# Substitutions in a minibinder against Cu-Zn superoxide dismutase

The target, Cu-Zn superoxide dismutase: MNPMIGGHFQSAANQAIQGMLMVHVMDGHLMLKGKVMGLKPNSEHGFHIHEVGDCSKADFSSAGGHFNPAKTKHGAPDDVHHAGDLPNLQANAQGEAPIEIMLMDLSVDPGAANTLIGRAVVIHANPDDYTTQPAGNSGGRIACAVISQM

The starting binder, 69 residues long: SFLDRIERELRRVLGRDYRDVFRHFERFYDFARRFGYSDREIRREFLEGARWTSERQKRDFRRVVRKFR

Predicted complex (target, then binder):
């Protein structure tokens, strides 16, 4: 078997966020699955794939900008956008958010320009407005997960 | 334990190939338990998300996990 692909979230120091991701290889697409806990109840958060799989800086600036292999503008998932622009996370009354997102135009081949491997997934403090450049006005980075072979 | 039961059944069904499947399952199980996934959820997510190199291995794993609640 090949290793599973995924990661777990590191929380910003002022947060208590926990969670994990996994990537399912489907027929013709990928699925990003997982869950996040410790979010503010009933909150909405920007949720992006970032170019660099490095969550080592306290503010997660080490992850770089949004993953944008096609060099397009930030946008909604169903419009012209970065390949890394995902639907906002929705936390329930318990501060938990499920992740189940179909990923189009992304790969698990480490050699591909559009590979998820070696990228980071970042949760933002505020909702992505899906229009403001470059990051949808999502605010600070509150959690970061490196996508790797597990 | 649940892992011991899974290992025993994988050995019965997959024979000599069971070790690779069990090693990957055990690693995923230990990881996912930390984040509140139940045994049933872990079996389902592994069956559907693991990177199977053989459709027979996937079918045999499915047969094994159907014996568990």

The site combines a methionine-rich strand surface, including target M20, M22 and M37, with the target's N-terminal loop, beginning at M1. The binder meets it through helices 2 and 3 and nearby loops. All structures and outcomes here are computed, and none has been checked experimentally.

Each round modifies the baseline, the best design so far. Substitutions always refer to the binder.

## Round 1: R27L/F35W/E48D

Binder F35 lies against target H8, G19, M20 and M37, while R27 grazes target M150 and E48 grazes target H24.

The combination is predicted to be strongly deleterious. The variant has no reliable placement on the target, so contacts cannot identify the cause.

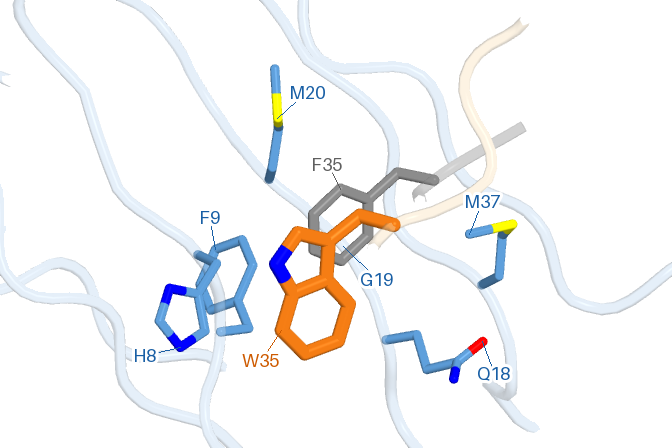
F35W near target H8, M20 and M37, with the old side chain gray, the new one orange and target residues blue. In every panel, a dashed line is a polar contact in that particular model; the text counts only contacts that most of the models share.

## Round 2: R27E/F31M/E48L/R51T

Alongside the peripheral R27 and E48, this round changes F31, which covers target G7, H8, M20 and M150, and loop residue R51, which touches target I5 and hydrogen-bonds to target N2, backbone to backbone.

Predicted affinity is much lower, with no dependable pose. Losing the aromatic ring may matter, but its effect is not isolated.

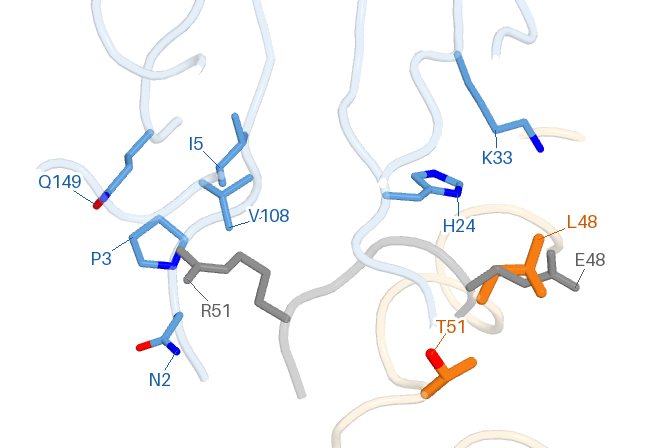
R51T and E48L overlaid on the baseline pose, near target N2, I5 and H24.

## Round 3: H24F/Y37R/E48P/R51E

Binder H24 touches target M1, and Y37 rests on target M20, M22 and K35. E48 and R51 contact target H24 and N2, as before.

The calculation strongly disfavors the set and cannot place it convincingly. Proline might disturb helix 3, and arginine seems ill suited to a patch of methionines and lysine.

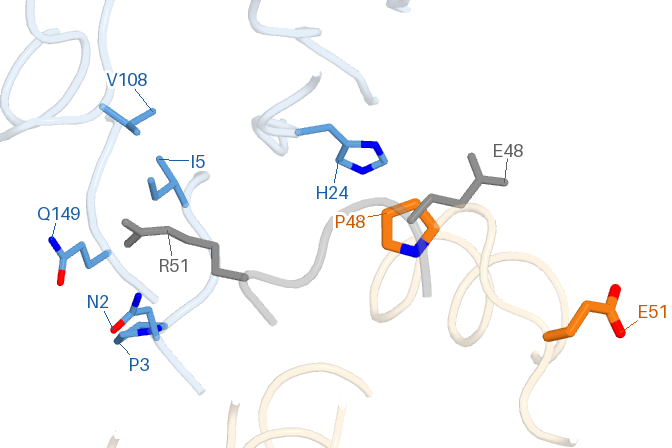
R51E and E48P overlaid on the baseline pose, near target N2 and H24.

## Round 4: D20V/F35W/T53D/Q57E

Three of these binder residues surround target M1: D20 hydrogen-bonds to its backbone, T53 leans on it and Q57 brushes it. F35 sits over target M20 and M37.

The set is predicted to be beneficial and becomes the baseline. W35 keeps the phenylalanine's contacts, including a backbone hydrogen bond to target K35, and adds target Q18. D53 now bonds to the M1 backbone, while V20 hardly reaches that residue. The broader ring and relocated bond could both help, and tryptophan alone evidently does not explain round 1.

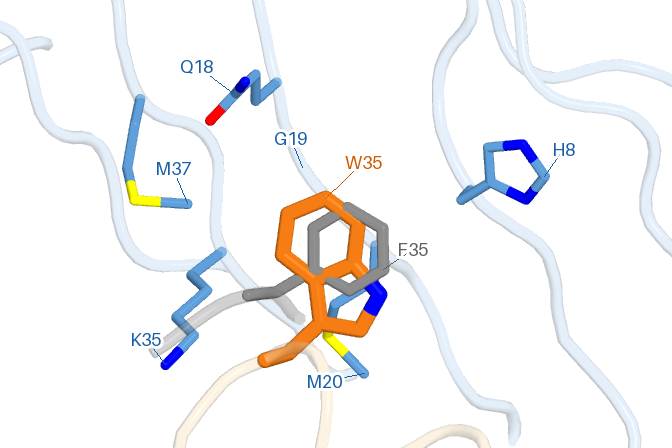
F35W among target H8, Q18, G19, M20, K35 and M37.

## Round 5: A32M

Binder A32, in helix 2, has no steady contact with the target.

Predicted affinity is higher, and M32 joins the baseline. It reaches target M22, which binder Y37 stops touching. A long, flexible, nonpolar side chain probably fills space beside this methionine that alanine leaves empty.

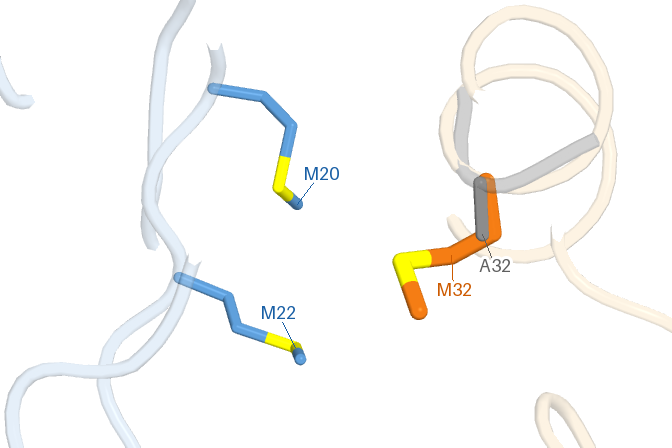
A32M beside target M20 and M22.

## Round 6: W35R/E45F/R51G

Binder W35 covers the patch around target M20, and R51 touches target N2 and V108. E45 lies against target M22, hydrogen-bonds to target H24 and forms a salt bridge with target K33.

The changes are predicted to be very harmful, and no credible complex emerges. Removing both a broad ring and a charge pair plausibly costs too much.

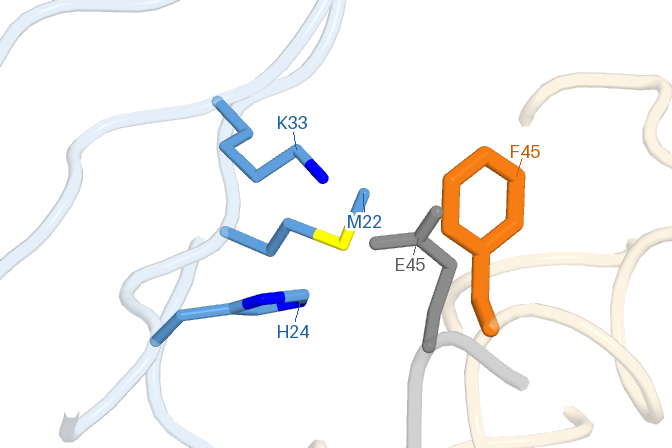
E45F overlaid on the baseline pose, near target M22, H24 and K33.

## Round 7: V21L/G49A/E57D

Binder V21 contacts target M1, which E57 only skims. G49, in helix 3, makes a backbone hydrogen bond with the backbone of target V25.

Modest as they look, these substitutions are strongly disfavored by the calculation. The pose is unresolved, though even a methyl group might obstruct the close backbone approach that glycine allows.

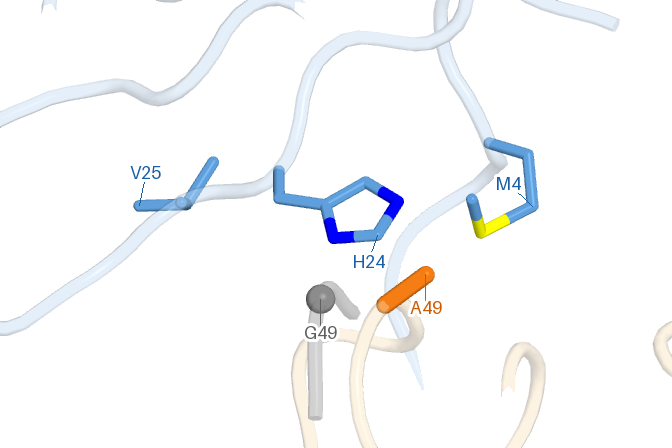
G49A near target M4, H24 and V25.

## Round 8: V20M/E45L/D53Q/E57L

Binder V20, D53 and E57 border target M1, with D53 bonded to its backbone. E45 engages target H24 and K33.

Predicted affinity falls sharply, leaving no trustworthy pose. Three carboxylates disappear together, and leucine at 45 cannot reproduce glutamate's polar bonds, which may contribute.

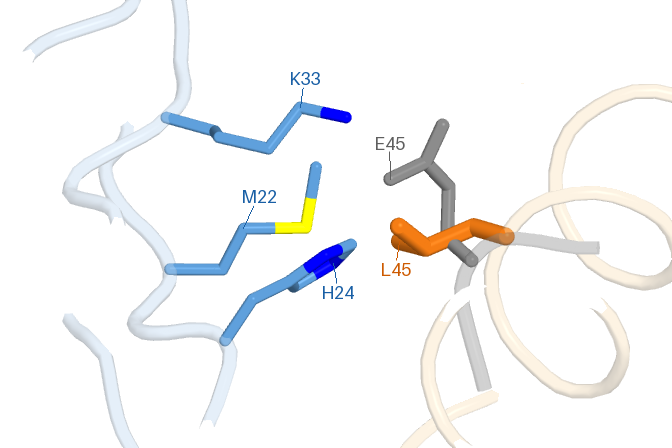
E45L overlaid on the baseline pose, near target M22, H24 and K33.

## Round 9: F31M/G49V/R51Q

Binder F31 contacts target G7, M20 and M150, G49 bonds to target V25, and R51 touches target N2 and V108.

This trio is predicted to be highly deleterious, and its position is uncertain. Crowding at 49 would fit round 7, although neither round tests that alone.

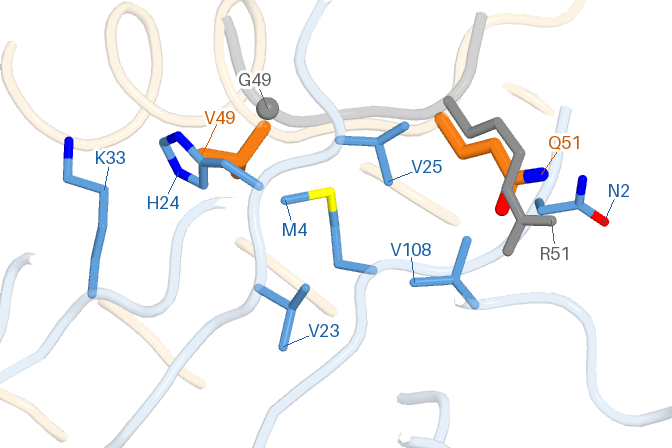
R51Q and G49V overlaid on the baseline pose, near target N2, V25 and V108.

## Round 10: F46A

Binder F46, in helix 3, sits against target M1 and M4.

The substitution is predicted to be harmful, and F46 stays. Alanine makes no steady target contact, and binder F28 loses target M22 and M150. Binder F25 and A50 move against M1, but apparently do not compensate in this background.

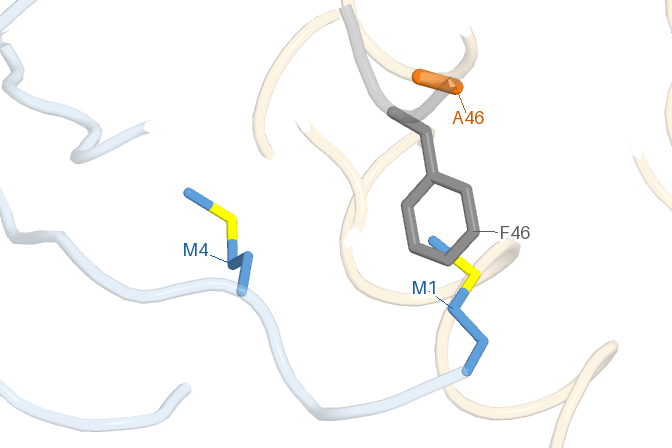
F46A beside target M1 and M4.

## Round 11: V20F/E45Y/F46R

Binder V20 touches target M1, F46 touches target M1 and M4, and E45 pairs with target K33.

The calculation strongly disfavors the variant and finds no convincing arrangement. Losing the salt bridge and placing a charge among methionines are both possible causes.

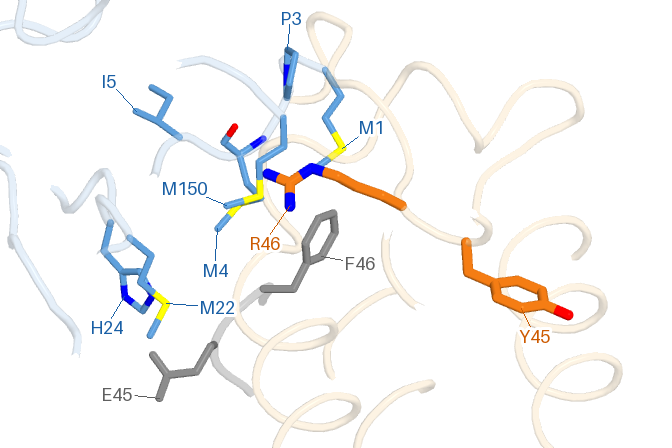
E45Y and F46R overlaid on the baseline pose, near target M1, M4, M22 and H24.

## Round 12: I6F/R43M/F46A

Neither binder I6, in helix 1, nor R43, in helix 3, steadily touches the target. F46 contacts target M1 and M4.

Predicted affinity is higher, and all three substitutions are carried forward. F6 and M43 remain off the interface, and A46 only grazes the two methionines. Binder A50 settles against M1, while R51 and D53 gain hydrogen bonds to target N2.

Since F46A alone is predicted to be harmful, one or both companions must change the balance. They may repack the binder and reposition its loop, but their contacts do not show how.

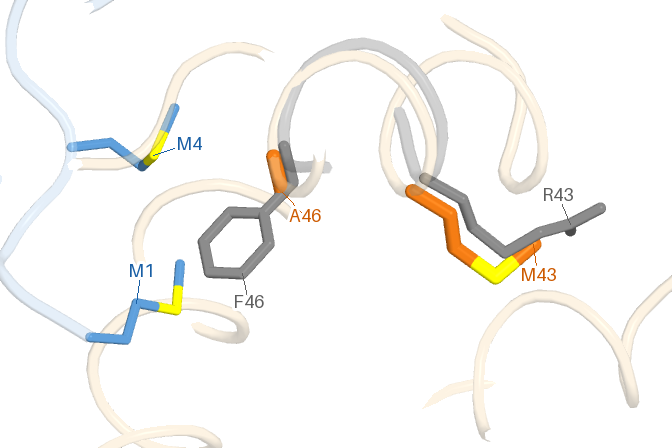
F46A and R43M, with target M1 and M4.

## Round 13: F25K/R27A/Y37R/R51K

Binder F25 skims target M1, R27 contacts target M150, and Y37 rests on target M20 and K35. R51 makes side-chain and backbone hydrogen bonds with target N2.

The set is predicted to be severely deleterious, with no reliable pose. Replacing two aromatic residues with charged ones could disrupt both the fold and the interface.

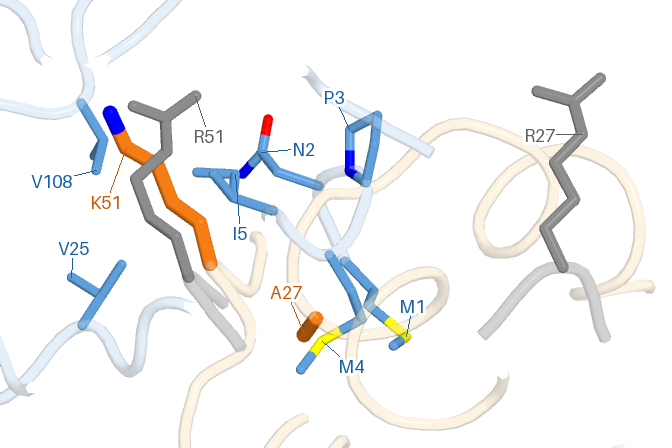
R51K and R27A overlaid on the baseline pose, near target N2, P3 and V25.

## Round 14: E45D

Binder E45 touches target M22, hydrogen-bonds to target H24 and pairs with target K33.

Predicted affinity is far lower. D45 keeps the salt bridge but loses the M22 contact and the H24 hydrogen bond. Binder G49 also loses its bond to target V25, and R27 and F28 leave target M150. Charge alone seems insufficient: glutamate's extra methylene probably lets it reach all its partners without shifting the binder.

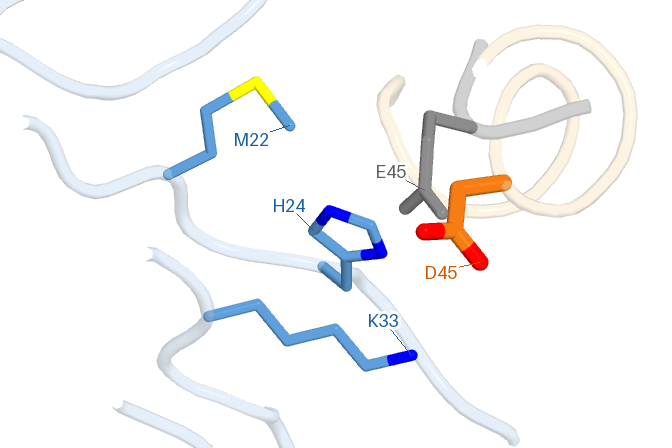
E45D beside target M22, H24 and K33.

## Round 15: F28W/F31I/E57M

Binder F28 spans target M4, M22 and M150, and F31 covers target G7, M20 and M150. E57, in helix 4, now hydrogen-bonds to the backbone of target M1.

These changes are predicted to be very harmful. W28 contacts target M1 and M4, I31 contacts target M4 and M150, and M57 has no steady partner. The reshaped pair seems to cover the strands poorly, though the lost bond at 57 may also count.

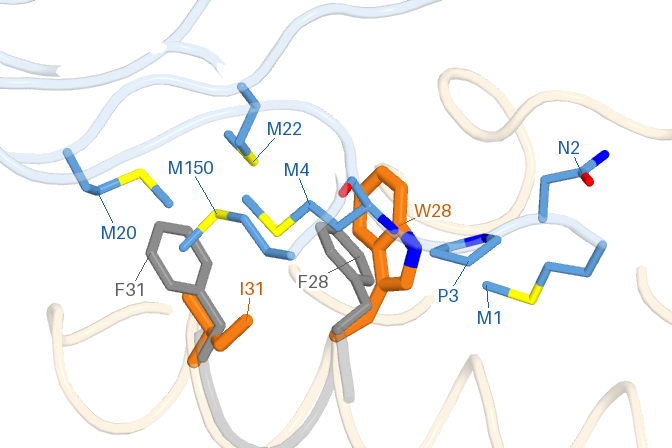
F31I and F28W near target M4, M20, M22 and M150.

## Round 16: E57Q

Binder E57 lies against target M1 and bonds to its backbone.

Restoring the original glutamine is predicted to be neutral, so the baseline keeps E57. Q57 makes the same contacts, suggesting that the charge is dispensable when the hydrogen bond survives.

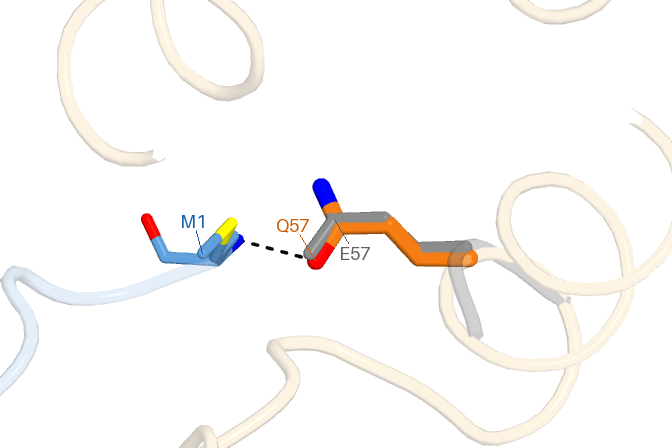
E57Q beside target M1.

## Round 17: V21I/F31W/A50D/F61Y

Binder V21 and A50 contact target M1, and F61 brushes it. F31 lies over target G7, M20 and M150.

The calculation strongly disfavors the combination, whose placement is unclear. All four side chains grow, so crowding is plausible, as is a poorly accommodated charge at 50.

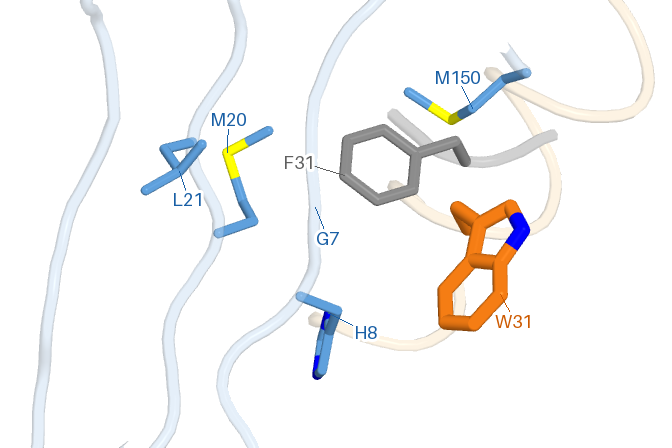
F31W near target G7, H8, M20 and M150.

## Round 18: A50I

Binder A50, in the loop after helix 3, nestles against target M1.

Predicted affinity drops steeply. I50 loses M1 and only grazes target P3, while binder V21 also leaves M1 and binder H24 leaves target N2. The branched side chain probably does not fit, displacing the target's N-terminus.

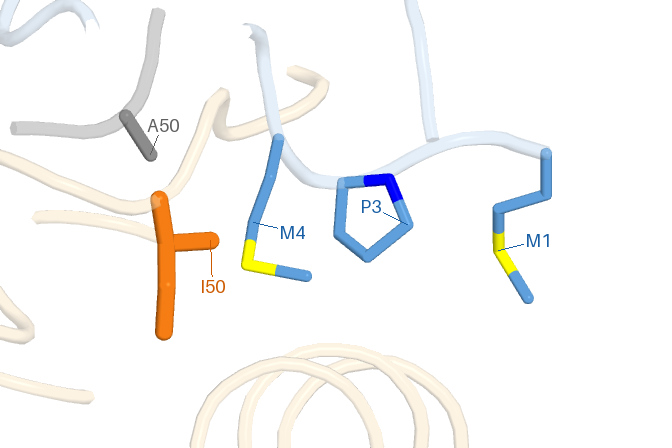
A50I near target M1, P3 and M4.

## Round 19: F31L/E45D/E48S/R51K

Binder F31 covers target G7, M20 and M150, and E45 engages target M22, H24 and K33. E48 skims target H24, V25 and M26, and R51 bonds to target N2.

The set is predicted to be strongly deleterious. L31 trades G7 and M20 for target H8 and M22, and K51 keeps only the backbone bonds to N2. S48 gains hydrogen bonds to target H24 and V25, but D45 repeats its losses from round 14, which may be explanation enough.

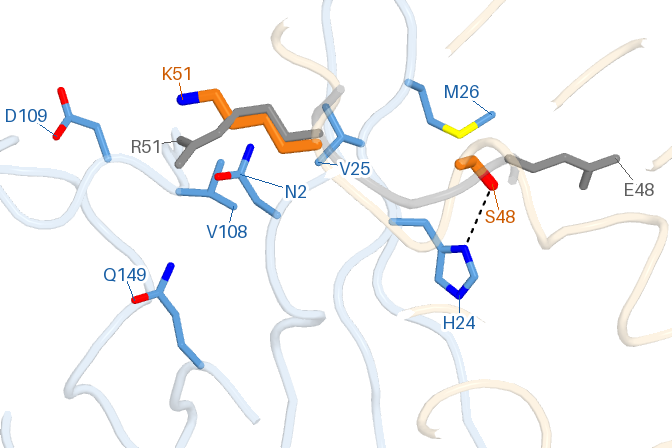
R51K and E48S near target N2, H24 and V25.

## The resulting design

The best design comes from round 12: SFLDRFERELRRVLGRDYRVVFRHFERFYDFMRRWGYSDREIMREALEGARWDSEREKRDFRRVVRKFR

It carries I6F/D20V/A32M/F35W/R43M/F46A/T53D/Q57E. Its modelled interface is confident, and its predicted affinity is far higher than that of the starting binder.

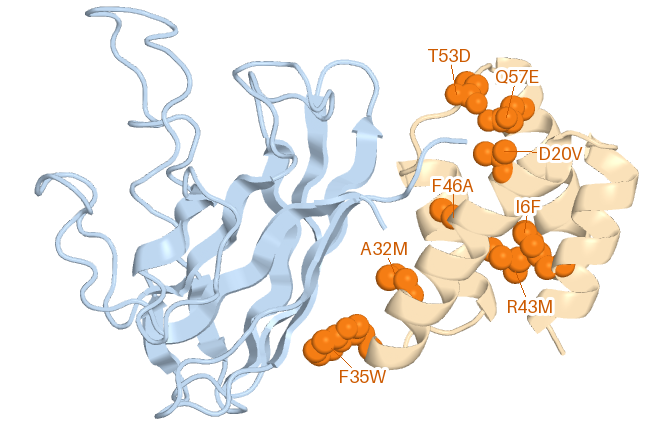
The final complex, with the target pale blue, the binder pale orange and side chains that differ from the start as orange spheres.

## What this target wants

On the strands, the predictions favor broad nonpolar coverage of target M20, M22 and M37, supplied by binder F28, F31, M32, W35 and Y37. Methionine at 32 is supported by a single substitution, whereas the evidence for the aromatic residues comes from combinations.

Beside that patch, they favor glutamate at binder position 45, long enough to reach target M22, H24 and K33 together. Binder G49 bonds to the backbone of target V25 and is probably best left small.

At the target's N-terminus, they favor a snug fit around M1, involving binder V21, H24, A50 and W52, with hydrogen bonds to target M1 and N2 from binder R51, D53 and either glutamate or glutamine at 57.

The calculations argue against shortening binder E45, adding bulk at A50, or trimming F46 without accompanying changes such as I6F/R43M. More tentatively, they discourage replacing F31 or R51, or putting charges on the methionine-rich surface.